Minibinder mutations against the globin family profile domain-containing protein

The target is a globin family profile domain-containing protein from a viral metagenome, possibly one domain of a longer protein.

Target sequence: MSETDILIEFKTSLINFFDELIDQFPNEGDLIVIRIFLKDQIPIKDIMDIFLLKINKDDQHLKKMVKERNESFFLDHNIFDSLGRDRINHFKKIWRSGNLDQEDKLVIWKWVDLFIHISDKYVKAKNP

Starting minibinder, 63 residues: PSEEEKRLEKKAAAFEIHFEKNVAANNEFQRIVNSGNFTEEDLEDFKRLLDILREEYKEKVSQ

The predicted pose of the binder on its target:
Amino acid sequence: MSETDILIEFKTSLINFFDELIDQFPNEGDLIVIRIFLKDQIPIKDIMDIFLLKINKDDQHLKKMVKERNESFFLDHNIFDSLGRDRINHFKKIWRSGNLDQEDKLVIWKWVDLFIHISDKYVKAKNP
Amino acid sequence: PSEEEKRLEKKAAAFEIHFEKNVAANNEFQRIVNSGNFTEEDLEDFKRLLDILREEYKEKVSQ
């Protein structure tokens, strides 16, 4: 796959993830803002660059915590910190409140696994 | 830090500002929609604002 094809896959997957969140939480207006932003406001290469910056930080510590499904670490130090403290705090509240069952949380973890996987493909394609 | 790291740090800072401007634009648009006086001109103004924000971001990261 070309770098461009991988970036399209990343963008499509991110939009699909937020579309699923919007379906489950239709009254969360911040999810709509994020979707518009991803779709129309920012080049996907810039999102990938920032994602890679965050996932590779501290000797890939975030990657390890995701593999371990470490909720405490992920909620406090996740790759979406750039979306602002208020939105992160709101997500933490939803996650901790019991409004998500364990199956819902597993689905979210699997989406995060997918984003990391696509980013690994992107890095490999840049450094054949 | 390398020149590539400097570019990424500048991009990350610009990204955060750009996103916060998008949040503010959407909050204003939602206020207008919820007012009951929403018009087609309001929608076009919102779209025009988003175009301006996108171009401002592109200019900032291209420097």
């Amino acid at each position: 796959m070309s770098e461009t094809d991988i970036l399209i896959e990343f963008k499509t997957s991110l939009i699909n993830f937020f579309d699923e969140l919007i379906d489950q939480f239709p009254n969360e207006g911040d999810l709509i803002v994020i979707r518009i932003f991803l779709k129309d406001q920012i080049p996907i290469k810039d999102i990938m660059d920032i994602f890679l910056l965050k996932i590779n930080k501290d000797d890939q510590h975030l990657k390890k915590m995701v593999k371990e499904r470490n909720e405490s670490f992920f909620l406090d130090h996740n790759i979406f910190d750039s979306l602002g403290r208020d939105r992160i705090n709101h997500f933490k509240k939803i996650w901790r409140s019991g409004n998500l069952d364990q199956e819902d949380k597993l689905v979210i973890w699997k989406w995060v696994d997918l984003f990391i996987h696509i980013s690994d493909k992107y890095v490999k394609a840049k450094n054949p | 830090p390398s020149e590539e790291e400097k570019r990424l740090e500048k991009k990350a800072a610009a990204f955060e500002i750009h996103f916060e401007k998008n949040v503010a634009a959407n909050n204003e648009f939602q206020r207008i929609v919820n007012s009951g006086n929403f018009t087609e001109e309001d929608l076009e103004d919102f779209k025009r604002l988003l175009d301006i924000l996108r171009e401002e971001y592109k200019e900032k990261v291209s420097q």

Every structure here is a computed model, and every effect on binding comes from how a structure prediction model rates the interface, not from a measurement.

The first candidate takes three mutations on the starting design, E16L/N22Q/L50Y. So, the E16L/N22Q/L50Y variant versus the working design: the variant is predicted to bind far weaker, and the start stays the working design. In binder helix 1, E16 lies against target S82, and L16 shifts to target L83. N22, also in helix 1, touches target F37 and Q41, and Q22 keeps both. In helix 2, L50 packs against target Q41 and its backbone hydrogen-bonds to that residue; Y50 keeps only a marginal contact. The weakened hold on Q41 is a likely contributor, but the three mutations are not separated.

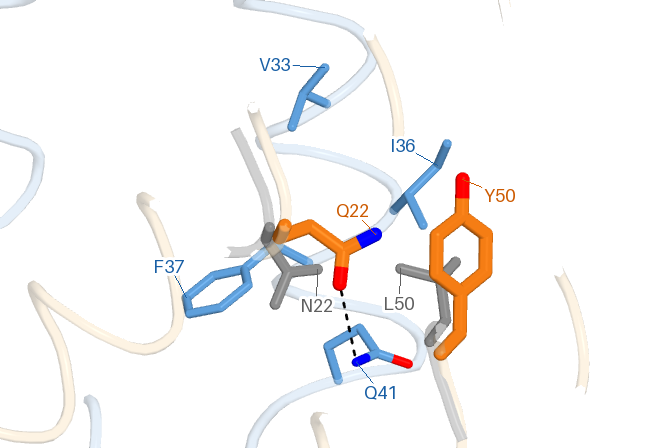
Close-up of N22Q and L50Y, with the old side chains in gray, the new ones in orange and target residues V33, I36, F37 and Q41 in blue. Dashes in these pictures mark polar contacts in a single prediction; a bond that most other predictions lack is treated as absent in the text.

The next candidate is A12K/H18R, both in helix 1. A12K/H18R in the binder is expected to lower affinity for the target sharply, so neither mutation is kept. A12 only grazes target I50. K12 reaches I50 and L53 but also comes near target K54, another positive charge. H18 packs on target F37 and Q41, and its side chain hydrogen-bonds to the backbone of Q41; R18 keeps F37 and bonds to Q41 differently. Elsewhere, N22 stops packing on Q41 and L50 loses its backbone bond there, while E16 gains a hydrogen bond to S82 and R54 one to the backbone of D40. Repulsion between K12 and K54 may be part of the cost.

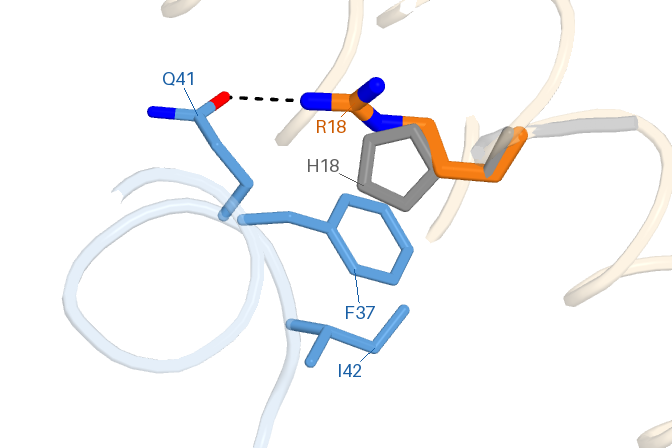
Close-up of H18R, with target residues F37, Q41 and I42.

Then comes E16L/V23L/L53W. Note: E16L/V23L/L53W is expected to weaken the complex with the target severely, and the working design is unchanged. Before the swap, E16 rests on target S82, V23 in helix 1 packs on target R87, and L53 in helix 2 only grazes target Q41. Afterwards the model does not settle on a placement for the binder, so no new contacts can be read. Tryptophan is much larger than leucine and may crowd position 53, but the contacts cannot say which mutation matters.

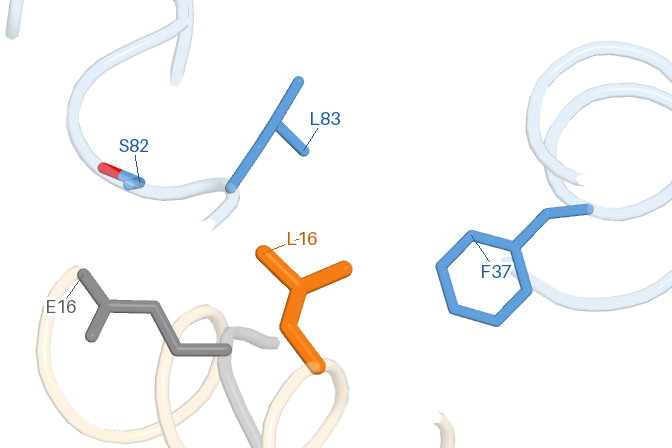
Close-up of E16L, with target residues F37, S82 and L83.

F19R/E20A changes two neighbors in helix 1. Relative to the working design, F19R/E20A is predicted to weaken the association with the target by a wide margin, and it is dropped. F19 packs on target I34, F37, L83 and R87, a mostly oily patch, while E20 forms a salt bridge with R87. R19 still touches F37 and L83 and adds G84, but loses I34 and R87. A20 has no steady contact, and E16 drifts off S82. The pair brings a positive charge into an oily patch and removes the negative partner of R87, which probably hurts on both counts.

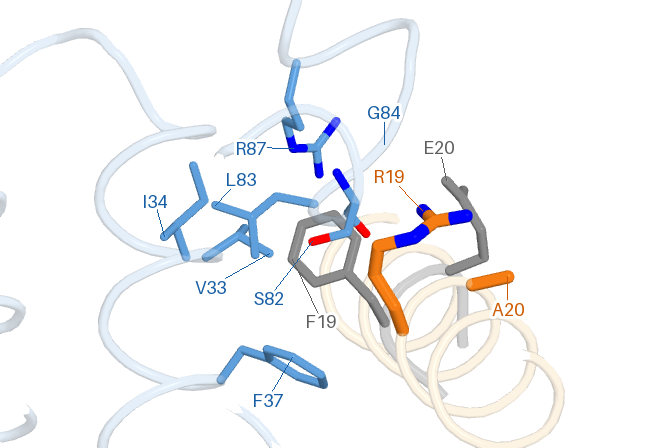
Close-up of F19R and E20A, with target residues V33, I34, F37, S82, L83, G84 and R87.

The following candidate is F15Y/N26I/V61K. The F15Y/N26I/V61K variant's affinity for the target is estimated to be far lower than that of the working design, which stays as it is. F15, in helix 1, packs on target F37, I42, I50 and S82. N26, further along the same helix, packs on target V33, and V61, near the end of helix 2, just brushes target D46. With the mutations, the predicted placement is too uncertain to read contacts from. Tyrosine adds a polar hydroxyl to a ring with mostly oily neighbors, a possible problem, though the blame cannot be assigned.

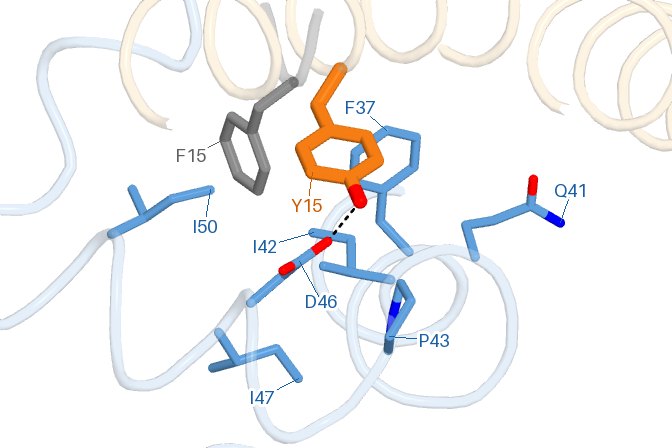
Close-up of F15Y, with target residues F37, Q41, I42, P43, D46, I47 and I50.

E16K/F19Y/R54I is tried next. Modeling suggests that, upon E16K/F19Y/R54I, the binder loses affinity for the target, a plain drop rather than a large one, and none of the three is kept. K16 has only a marginal contact with target S82 and G84, where E16 packs on S82. Y19 keeps target I34, F37 and L83 but lets go of R87. In helix 2, I54 still packs on target Q41, as R54 does. N22 gains a hydrogen bond to Q41, while E20 loses its salt bridge with R87. That lost charge pair is a reasonable suspect, since much of the packing survives.

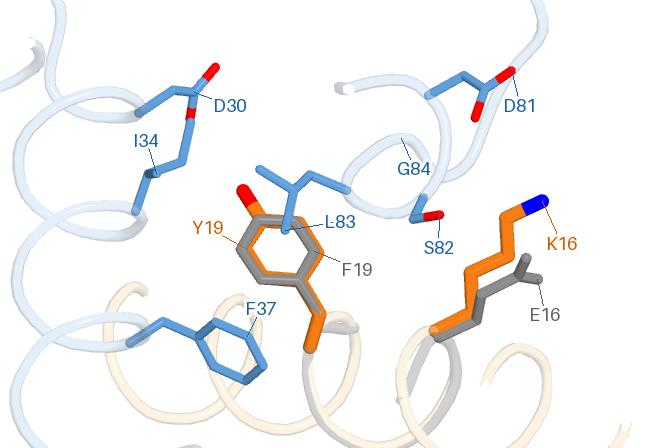
Close-up of F19Y and E16K, with target residues D30, I34, F37, D81, S82, L83 and G84.

L50R/L53R puts two arginines in helix 2. So, the L50R/L53R variant versus the working design: the variant is predicted to bind weaker, and the leucines stay. R50 still packs on target Q41, but the backbone hydrogen bond that L50 makes there is gone. R53 grazes Q41 just as L53 does. K58 picks up a contact with target P43. The missing backbone bond is the clearest loss and may account for some of the drop.

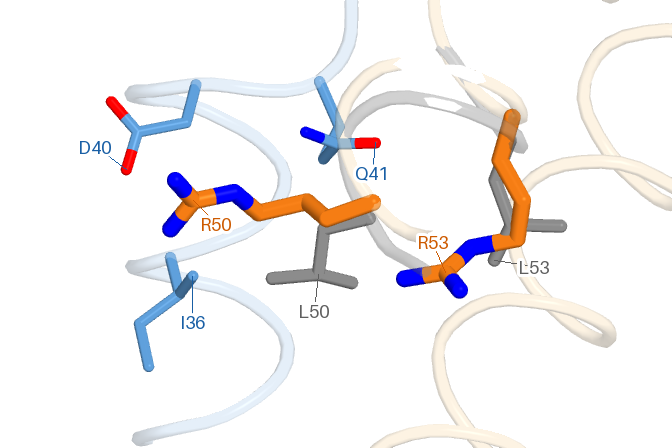
Close-up of L50R and L53R, with target residues I36, D40 and Q41.

The next candidate, H18F/Y57D, changes one residue in each helix. H18F/Y57D in the binder is expected to lower affinity for the target greatly, and the working design keeps H18 and Y57. H18 packs on target F37 and Q41 and bonds to the backbone of Q41. Y57, in helix 2, packs on target I42, P43 and D46 and hydrogen-bonds to D46. The mutated binder has no dependable placement in the model. D57 would bring a negative charge toward the negative D46 and give up the aromatic ring, which plausibly works against binding; the share due to H18F is unknown.

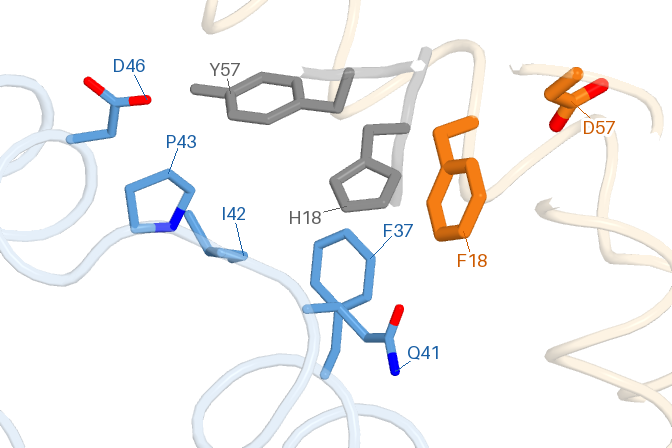
Close-up of H18F and Y57D, with target residues F37, Q41, I42, P43 and D46.

K11M/H18Y/F19L follows, all in helix 1. Note: K11M/H18Y/F19L is expected to weaken the complex with the target by a large amount, and nothing is carried forward. K11 forms salt bridges with target D46 and D49, although target K45, a like charge, is close by. H18 contacts F37 and Q41, and F19 covers I34, F37, L83 and R87. None of the replacements can be placed with confidence. Methionine has no charge to offer the two aspartates, a likely loss, but the effects of H18Y and F19L are not isolated.

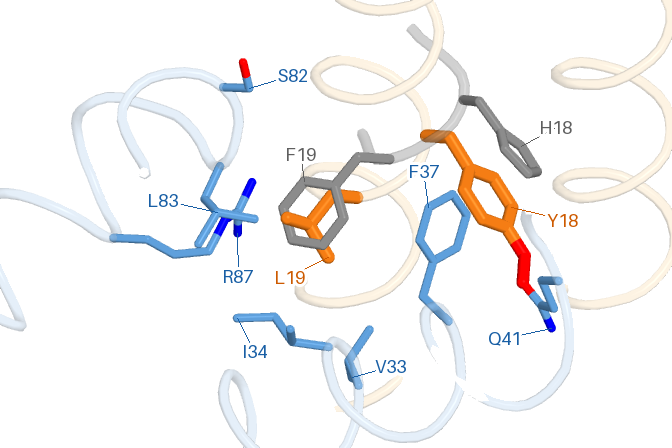
Close-up of F19L and H18Y, with target residues V33, I34, F37, Q41, S82, L83 and R87.

A12D/V23I/N26H is a further set in helix 1. Relative to the working design, A12D/V23I/N26H is predicted to strengthen the association with the target, and all three mutations are carried forward in the new working design. Where A12 only grazes target I50, D12 packs on it, forms a salt bridge with target K54 and hydrogen-bonds to S82. I23 keeps the contact with R87 and adds V33. H26 keeps V33 and adds I36. The new opposite-charge pair at D12 is a plausible source of the gain, alongside the wider packing at 23 and 26; the shares are not separated.

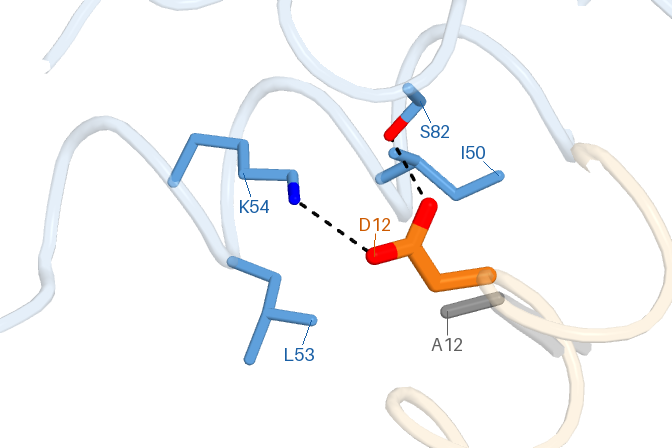
Close-up of A12D, with target residues I50, L53, K54 and S82.

On this new background comes D12Q/E20Y/Y57H. The D12Q/E20Y/Y57H variant's affinity for the target is estimated to be far lower than that of the working design, so D12, E20 and Y57 remain. D12 pairs with target K54, E20 pairs with target R87, and Y57 packs on I42, P43 and D46 with a hydrogen bond to D46. The model finds no trustworthy placement for the mutated binder. Two negative charges facing positive target residues are removed together, which probably costs affinity, with Y57H as a further unknown.

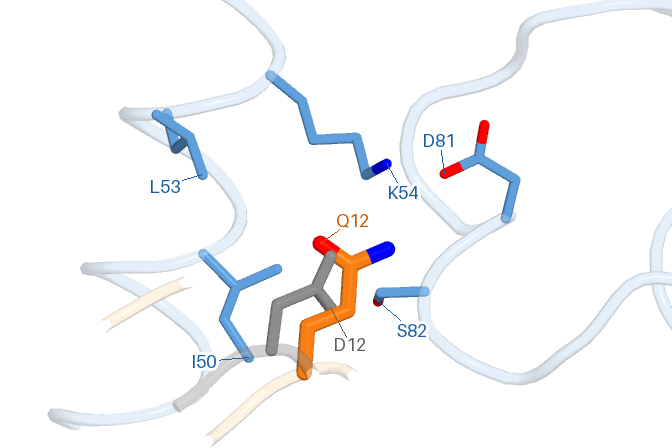
Close-up of D12Q, with target residues I50, L53, K54, D81 and S82.

H18T/N22V/R54N changes three residues that touch target Q41. Modeling suggests that, upon H18T/N22V/R54N, the binder loses affinity for the target, and the working design stands. T18 and V22 each keep F37 but lose Q41, and N54 only skims Q41. L50 also loses its backbone bond to Q41, Y57 leaves P43 and H26 leaves I36, while I23 gains D30. The broad loss of contact with Q41 is the likeliest explanation, without singling out one mutation.

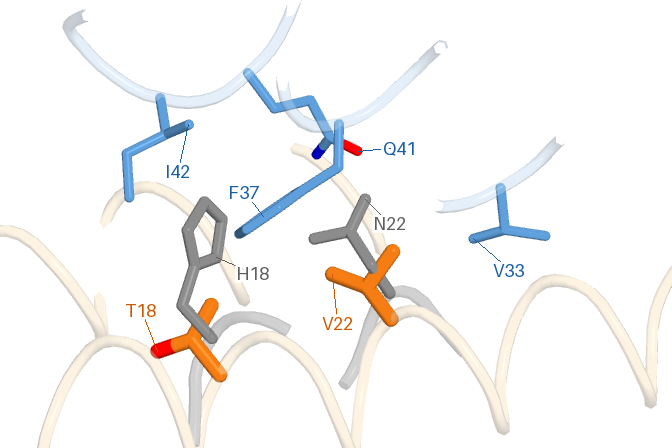
Close-up of N22V and H18T, with target residues V33, F37, Q41 and I42.

H26M/V61I is next. So, the H26M/V61I variant versus the working design: the variant is predicted to bind weaker, and H26 and V61 are retained. M26 still packs on target V33 but no longer on I36. I61 loses even the faint contact that V61 has with target D46. Methionine lacks histidine's aromatic ring, which may matter beside I36, though V61I is not ruled out as a contributor.

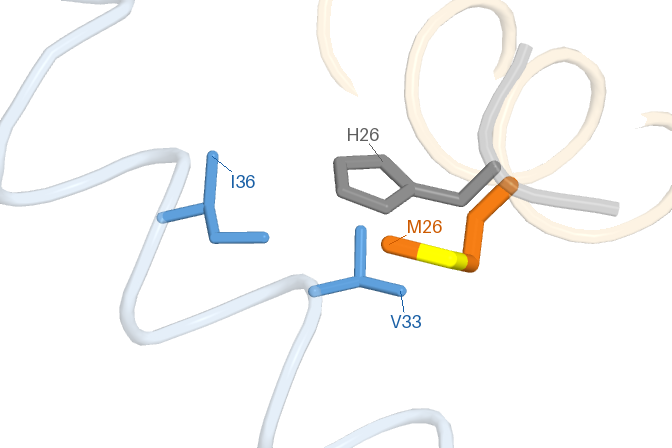
Close-up of H26M, with target residues V33 and I36.

E16Q/N22G, again in helix 1, is the following candidate. E16Q/N22G in the binder is expected to lower affinity for the target, and neither mutation is adopted. Q16 packs on target S82 as E16 does. G22 has only faint contact with target V33 and F37, where N22 packs on F37 and Q41. Nearby, H18 trades its packing on Q41 and its bond to that residue's backbone for packing on I42 and a different hydrogen bond to Q41. F15 loses F37, and F19 gains V33. Glycine has no side chain to fill the space, so N22G looks the likelier cause, given that the contact at 16 is kept.

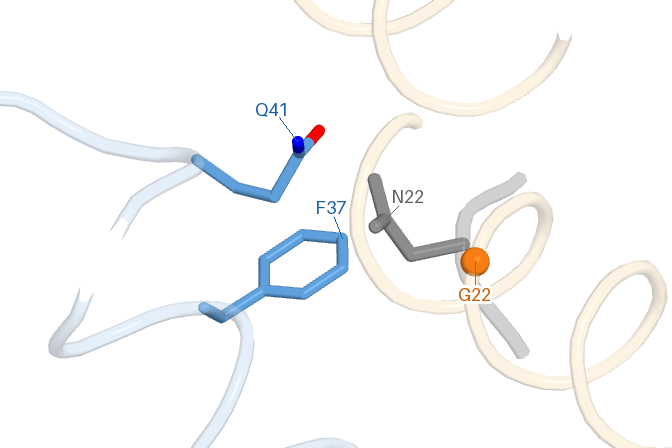
Close-up of N22G, with target residues F37 and Q41.

K11N/Y57V then changes one residue in each helix. Note: K11N/Y57V is expected to weaken the complex with the target heavily, and both original residues stay. K11 holds salt bridges to target D46 and D49 and packs on D46 and I50. Y57 packs on I42, P43 and D46 and hydrogen-bonds to D46. After the change, the binder's position is unresolved in the model. Asparagine carries no positive charge and valine has no polar group, so the hold on D46 is probably weakened from both helices at once.

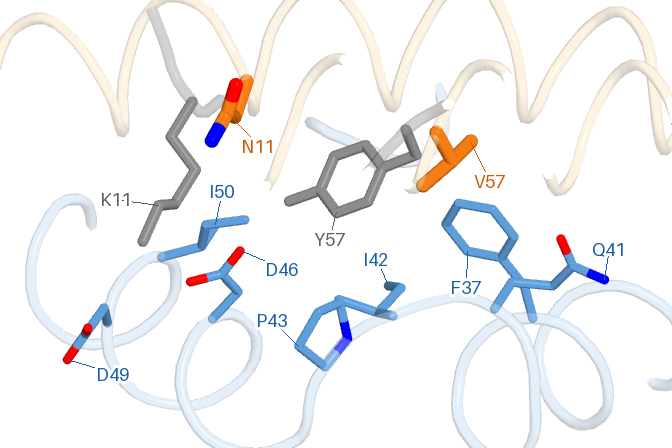
Close-up of K11N and Y57V, with target residues F37, Q41, I42, P43, D46, D49 and I50.

H18S/F19L returns to two neighbors in helix 1. Relative to the working design, H18S/F19L is predicted to strengthen the association with the target, and both mutations are carried forward. The contacts at the two positions shrink: S18 keeps F37 but loses Q41, and L19 keeps F37 and L83 but loses I34 and R87. Gains appear elsewhere, with F15 reaching L38, I23 reaching D30 and R54 hydrogen-bonding to the backbone of D40. The smaller side chains may let the helices settle more closely, but the contacts do not fully explain the gain.

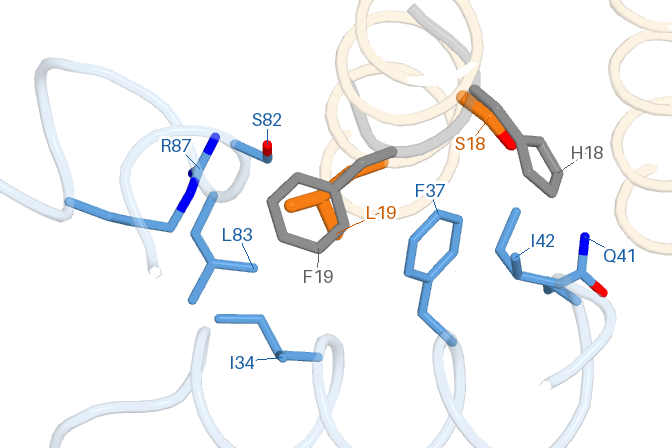
Close-up of F19L and H18S, with target residues I34, F37, Q41, I42, S82, L83 and R87.

The best design overall is this last working design, the start plus A12D, V23I, N26H, H18S and F19L. It is predicted to bind far better than the start, with a confidently modelled interface.

Final sequence: PSEEEKRLEKKDAAFEISLEKNIAAHNEFQRIVNSGNFTEEDLEDFKRLLDILREEYKEKVSQ

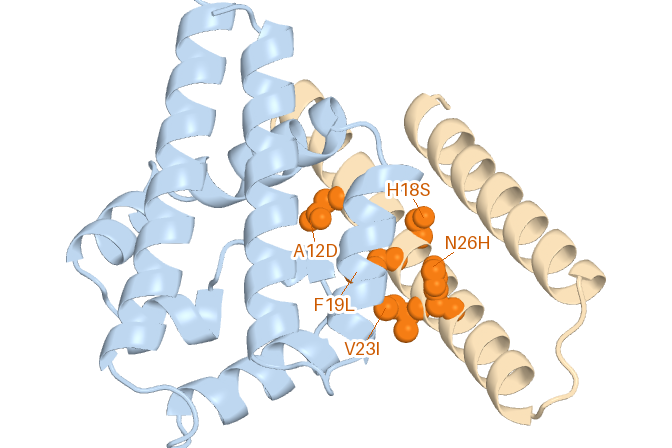
The whole final complex, with the target in pale blue, the binder in pale orange and the side chains that differ from the start as orange spheres.

What the predictions favor for this target is an oily center framed by matched charges. In helix 1, F15 sits in the center, against F37, L38, I42, I50, S82 and L83, and an aromatic, fully nonpolar side chain looks best there, though F15Y is only tested in company. Position 19 favors an oily residue against F37 and L83. Leucine serves in the final design, while arginine and tyrosine appear only in weaker candidates.

Around that center, the target offers charges to pair with. K11 answers D46 and D49, D12 answers K54, and E20 answers R87. Candidates that remove these charges all fare worse, always with other mutations present. A positive charge at 12 is best avoided, since K54 is close.

Y57 in helix 2 holds I42, P43 and D46, and aspartate, histidine and valine there all come with large predicted losses, again never alone. Target Q41 favors N22, R54 and the backbone of L50. At 18, the small serine is compatible with the best design, while the bulkier arginine, phenylalanine and tyrosine occur only in much weaker candidates. Isoleucine at 23 and histidine at 26 extend the packing over V33, with I36 touched by H26. E16 is best left alone, as none of its replacements comes with a gain, although no candidate tests it by itself.